The target was a DUF2493 domain-containing protein from a marine sediment metagenome: MKLLVTGDREWDRTDSMVDAFEDLFGTYNVKPSDIILIHGNCRGADKMAGEIGEFLGIDVRSYPAHWRHTDECLKDCREMQGRPAGVIRNGKMLTDNPDIELALSFHTDLAKSKGTGDMCRRVDKAGIDRRHFDD

The starting design was an 88-residue minibinder: MKSKLTLEELKEVFDAAAEILKQNGIDDEGKDYLEKAAESGEDERFYANIGILYLLVAARKSGLMSKFKESKVAKELKKYFKIDSLFS

Folding the sequences together gives this model.
Amino acid sequence: MKLLVTGDREWDRTDSMVDAFEDLFGTYNVKPSDIILIHGNCRGADKMAGEIGEFLGIDVRSYPAHWRHTDECLKDCREMQGRPAGVIRNGKMLTDNPDIELALSFHTDLAKSKGTGDMCRRVDKAGIDRRHFDD
Amino acid sequence: MKSKLTLEELKEVFDAAAEILKQNGIDDEGKDYLEKAAESGEDERFYANIGILYLLVAARKSGLMSKFKESKVAKELKKYFKIDSLFS
């Protein structure tokens, strides 16, 4: 199972995320070794999911946005520079992973979110099942 | 140099976490997962890990995370994992 996680950069509800992973393992009859977890490398929900995932033995793959150039940037990285780097990263997560089967979204007010809302709209448009957690 | 905790070390972490909770009036948390671990064979590590996560959740809900942050539990886990969000 390839799993995408997106959510609030201020998400601090560890209990709801542990419950979401436990429910995922039971509902889909999968183990951590069967999962590849994709996240956008933001603080909050992304960082929490990555840390829990690594602790559980999940293959965690992060997609950082290129907010700034570094000496390590490839020539092609110019498309990912500056605005809208987070939006470009969100798009790349789906184009690089057409086999995502499920997304989890964590946000207290999705309608007012920007980055999480953008990712969720892309996920929904792609026909990917999404489970949302607001607390 | 170790790349991860052994199963025996993981069980020691579980027991240490459960003891902190018990000394603060929270008993039997995560016990079902340790029992499942003992019965599962090749899934033993998985159930022990889930049990530890629920012990940390219980500690957070009970206002006991400061005791865990300074404990042997946190010291052992930090050797192998980035766990800052688990202790926040």

The site was largely helical, with a hydrophobic surface formed by target Val18, Phe25, Pro32, Phe55 and Leu56 and bordered by the acidic Asp15, Glu22 and Glu51. The binder met it mainly through its third helix and C-terminal loop. Each mutation was made in the binder and compared with the baseline, the best design up to that point. All structures and outcomes were computational predictions, not measurements.

Introduced into the starting design, p.Phe81Ile produced a predicted loss in binding. Both side chains at this loop position rested against target Phe55, but binder Ser85 lost its hydrogen bonds to target Glu51, and binder Leu86 left target Ile52. The aromatic ring may have helped to seat the loop, and it was retained.

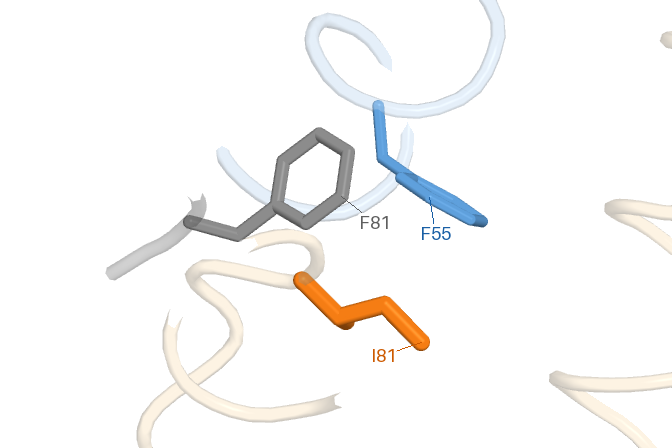
Mutation p.Phe81Ile beside target Phe55, with the old binder laid onto the new pose (old side chain gray, new orange, target residues blue). Here and below, any dashes link polar atoms that lie close in one sampled model; the discussion ignores those that don't recur across predictions.

The predicted outcome of p.Ile83Val was a more stable complex. Either loop residue only grazed target Glu51, but neighbouring binder Asp84 gained a salt bridge to target Lys47, suggesting an indirect benefit from the smaller side chain. This design became the baseline.

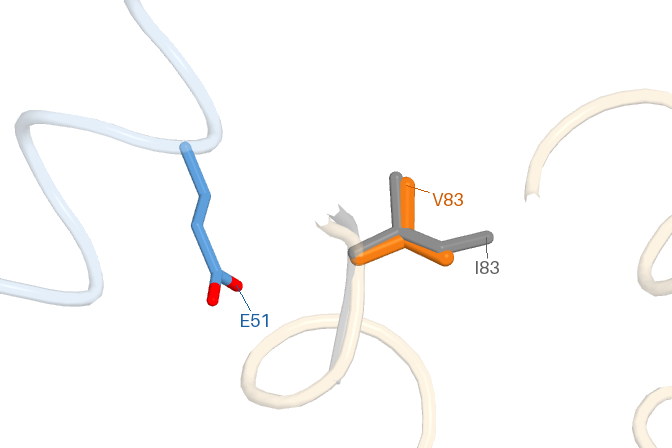
Mutation p.Ile83Val beside target Glu51.

Next came p.Tyr47Lys, which tended to improve modelled binding. Neither residue at this third-helix position made lasting contact with the target. Elsewhere, binder Lys36 formed a salt bridge to target Glu22, and binder Glu42 and Phe46 reached target Pro32 and Leu56, respectively, while hydrogen bonds to target Glu22 and Asp19 disappeared. Added positive charge may have suited the acidic site. The mutation was carried forward.

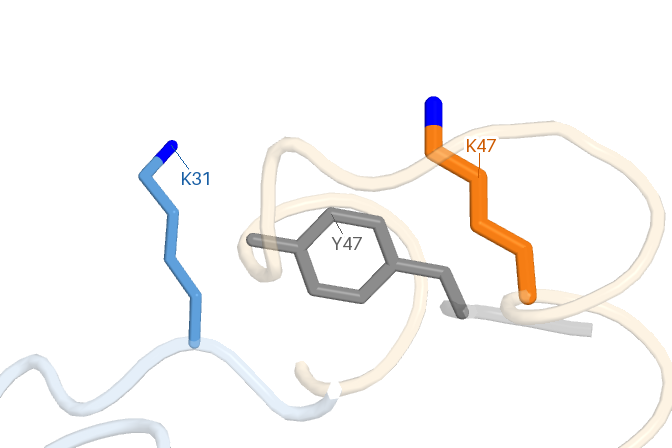
Mutation p.Tyr47Lys with target Lys31.

Predicted engagement of the target by the p.Val83Leu design waned. Val83 by now lay against target Phe55, as did its replacement, but with leucine binder Asp84 approached the like-charged target Glu51, and binder Glu42 left target Pro32. The extra bulk may have displaced the loop, so valine stayed.

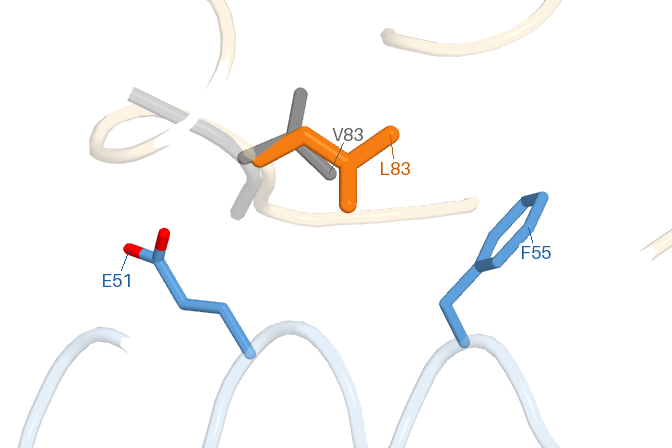
Mutation p.Val83Leu with target Glu51 and Phe55.

Comparing p.Lys61Tyr with the baseline gave the baseline a large predicted advantage. In the third helix, Lys61 had packed against target Asp15 and formed a salt bridge with target Asp19. Tyrosine hydrogen-bonded to target Arg13 and Asp15, but the pose shifted and binder Lys36 also lost its bridge to target Glu22. Neutral hydrogen bonds apparently could not replace charge pairing.

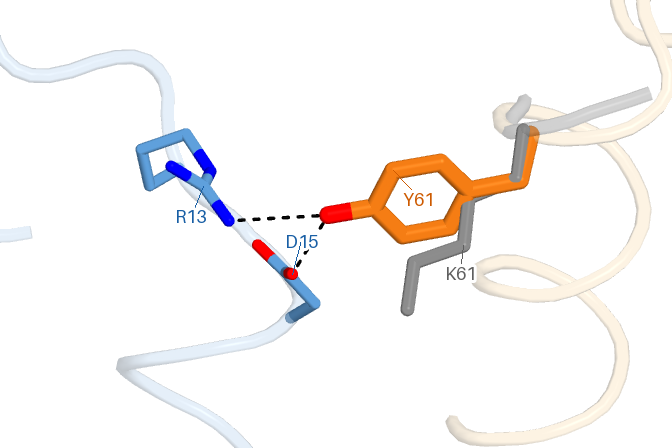
Mutation p.Lys61Tyr with target Arg13 and Asp15, the old binder overlaid on the new pose.

Placed in the baseline, p.Leu53Phe produced a predicted gain in binding. This third-helix leucine had contacted target Phe55 and Leu56, whereas phenylalanine spanned target Val18, Phe25 and Leu56, plausibly filling the hydrophobic surface better. The pose shifted, and binder Glu42 gained hydrogen bonds to target Ser33, although the bridge from binder Lys36 was lost. This design became the baseline.

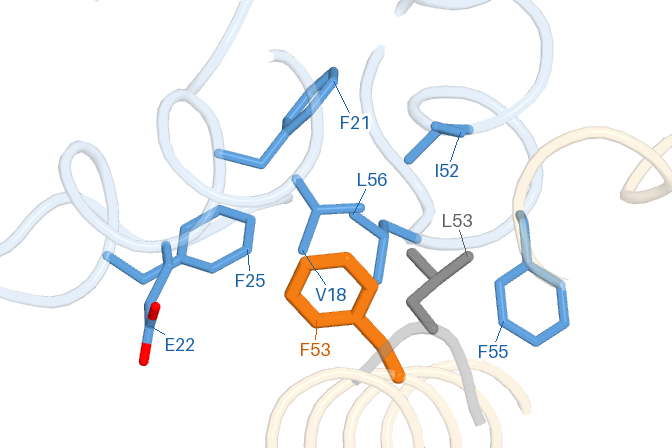
Mutation p.Leu53Phe among target Val18, Phe21, Glu22, Phe25, Ile52, Phe55 and Leu56.

The computed effect of p.Tyr54His was to destabilize the complex greatly. Tyrosine, in the third helix, had merely brushed target Phe25, while histidine made a hydrogen bond to target Glu22. Binder Val57 replaced Arg60 against target Val18. A smaller, more polar ring may have fitted poorly, but the contacts did not explain so large a loss.

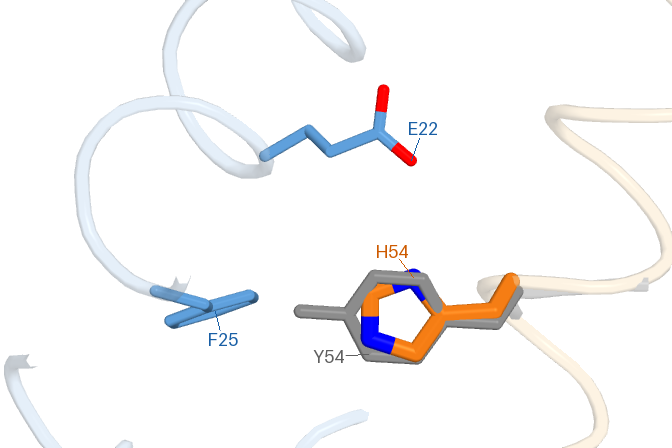
Mutation p.Tyr54His with target Glu22 and Phe25.

Another design carried p.Ile50Leu, which tended to worsen predicted binding. Leucine kept this third-helix position's contact with target Pro32 and added target Phe25, and further packing appeared elsewhere. These gains left the decline unexplained, though isoleucine's branching may have fitted better.

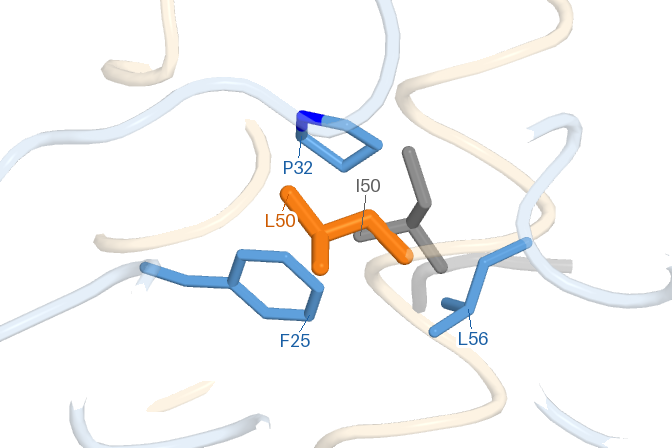
Mutation p.Ile50Leu with target Phe25, Pro32 and Leu56.

With p.Asn49Ala, modelled engagement of the target fell sharply. From the third helix, asparagine had both packed against target Phe55 and hydrogen-bonded to its backbone. Alanine did neither and touched target Leu56 instead. The amide probably provided an anchor that a methyl group could not.

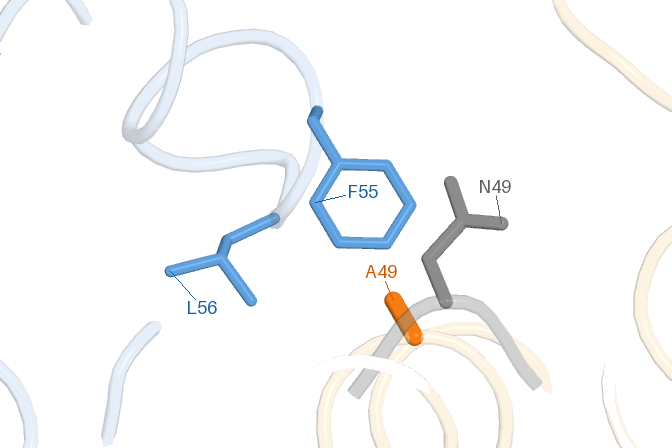
Mutation p.Asn49Ala with target Phe55 and Leu56.

Set against the baseline, p.Phe46Met roughly tied in predicted binding. Both third-helix residues lay against target Leu56 and Gly57, suggesting that a flexible hydrophobic chain could stand in for the ring. Phenylalanine was kept.

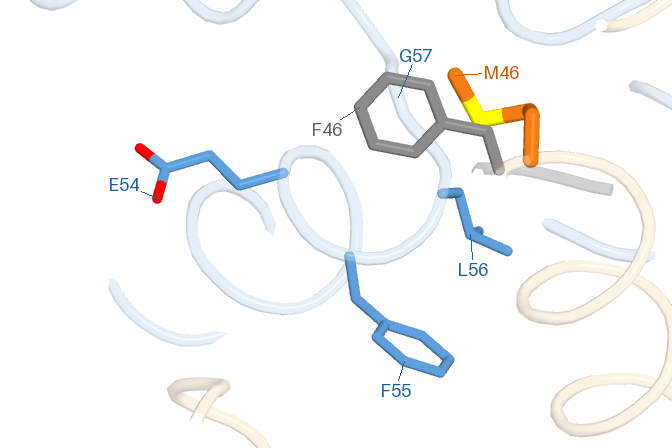
Mutation p.Phe46Met with target Glu54, Phe55, Leu56 and Gly57.

Introducing p.Lys82Glu produced a loss in computed binding. The loop residue still packed against target Glu51, but now brought a negative charge close to that carboxylate. Repulsion was the likely cause.

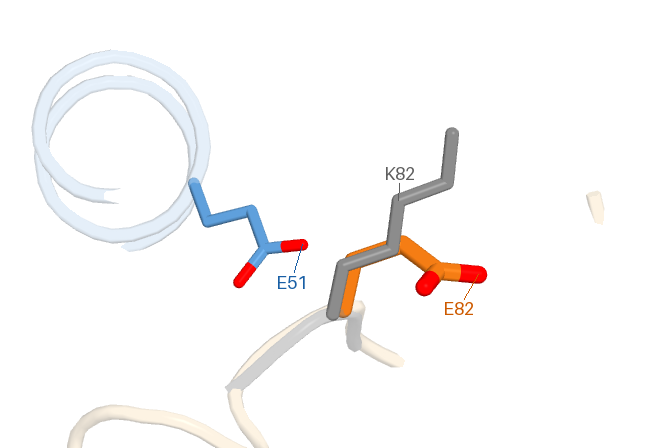
Mutation p.Lys82Glu beside target Glu51.

The predicted result of p.Phe53Asn was a far less stable complex. Phenylalanine had spanned target Val18, Phe25 and Leu56, whereas asparagine met target Asp15 and Val18 in a different pose. Together with the earlier leucine comparison, this suggested that a large hydrophobic side chain here held the third helix in place.

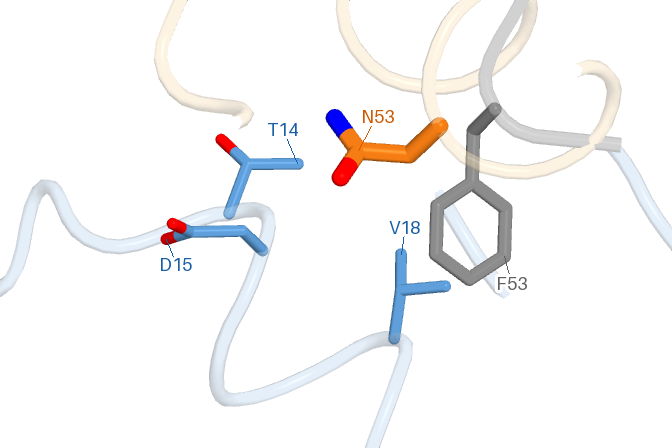
Mutation p.Phe53Asn with target Thr14, Asp15 and Val18, the old binder overlaid on the new pose.

Then came p.Asn49Leu, which tended to weaken modelled binding. Leucine preserved the packing against target Phe55, but its side chain could not hydrogen-bond to the backbone. The loss was milder than with alanine, consistent with both roles of asparagine contributing.

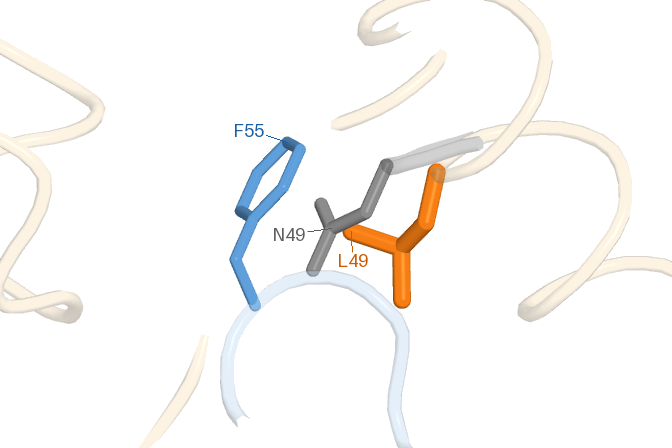
Mutation p.Asn49Leu beside target Phe55.

Predicted engagement by the p.Ser40Leu design persisted essentially unchanged. Serine, in the second helix, had scarcely reached target Lys31. Leucine found target Phe25, but binder Glu42 lost its hydrogen bond to the backbone of target Ser33. The two changes may have cancelled, and the mutation was not adopted.

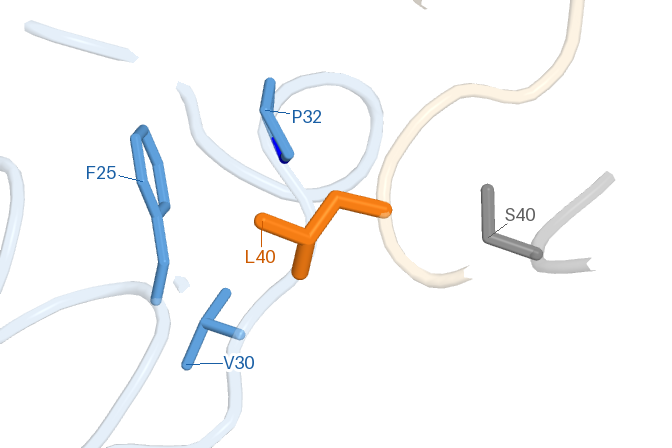
Mutation p.Ser40Leu with target Phe25, Val30 and Pro32, the old binder overlaid on the new pose.

When p.Phe81Ile was tried against the current baseline, the predicted advantage lay heavily with the baseline. Isoleucine again kept contact with target Phe55, but binder Asn49 no longer packed against that ring, and binder Arg60 left target Val18. In both backgrounds, the local contact survived while others were disturbed.

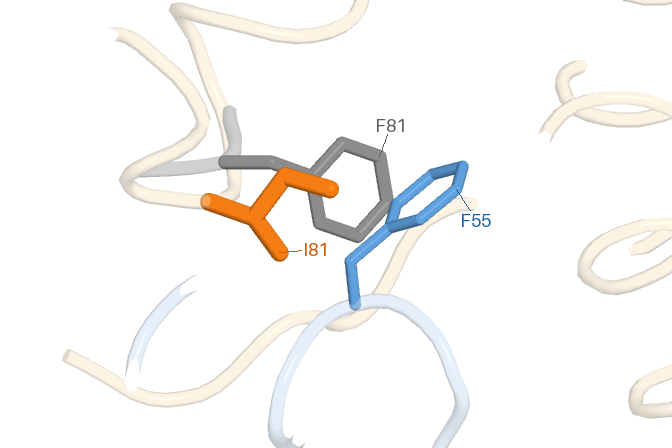
Mutation p.Phe81Ile beside target Phe55.

In the same baseline, p.Phe81Thr produced a large predicted loss in binding. The small, polar threonine gave up target Phe55 and found no consistent partner on the target. Like isoleucine, it is branched near the backbone and lacks a broad aromatic face, which this position appeared to need.

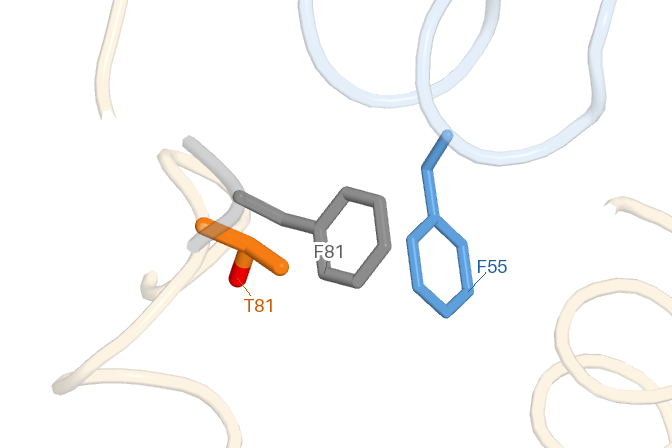
Mutation p.Phe81Thr with target Phe55.

The computed outcome of p.Tyr54Phe was a complex of about unchanged stability. Phenylalanine settled against target Phe25, which tyrosine had only skimmed, and binder Phe53 reached target Phe21. Read alongside histidine, this suggested that the six-membered ring mattered and the hydroxyl was dispensable. Tyrosine was retained.

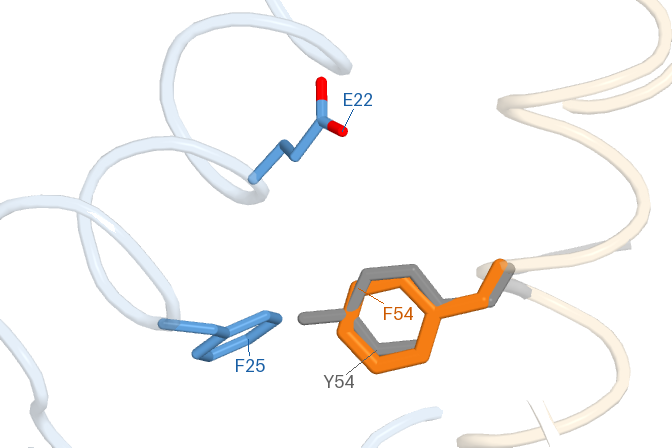
Mutation p.Tyr54Phe with target Glu22 and Phe25.

The best design combined p.Ile83Val, p.Tyr47Lys and p.Leu53Phe. Its interface was confidently modelled, and it was predicted to bind far better than the starting design.

Its sequence was: MKSKLTLEELKEVFDAAAEILKQNGIDDEGKDYLEKAAESGEDERFKANIGIFYLLVAARKSGLMSKFKESKVAKELKKYFKVDSLFS

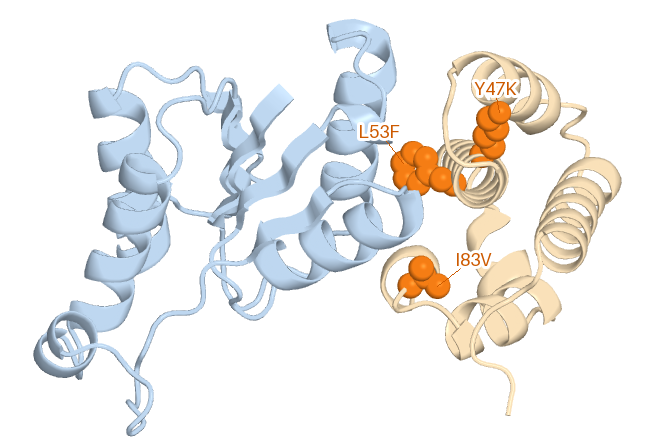
The final complex, with the target pale blue, the binder pale orange and the mutated side chains as orange spheres.

Overall, the predictions favored a binder that covered the target's hydrophobic surface with well-fitted side chains. Binder Phe53 spanned target Val18, Phe25 and Leu56, while binder Asn49, Ile52, Leu77, Phe81, Val83 and Leu86 surrounded target Phe55. Among the binder residues tried, the preferences were phenylalanine at 53 and 81, a hydrogen-bonding amide at 49, isoleucine at 50, compact valine at 83, and tyrosine or phenylalanine at 54. Position 46 tolerated methionine, and position 40 leucine.

Around this core, the predictions favored positive charge. In the best design, binder Arg60 and Lys61 paired with target Asp15 and Glu22, respectively, binder Lys82 lay against target Glu51, and binder Lys47 seemed to help indirectly. They disfavored an acid beside target Glu51, loss of the charge at binder position 61, histidine at 54, and small polar residues at 53 or 81. An added contact or hydrogen bond was not, by itself, a sign of better predicted binding.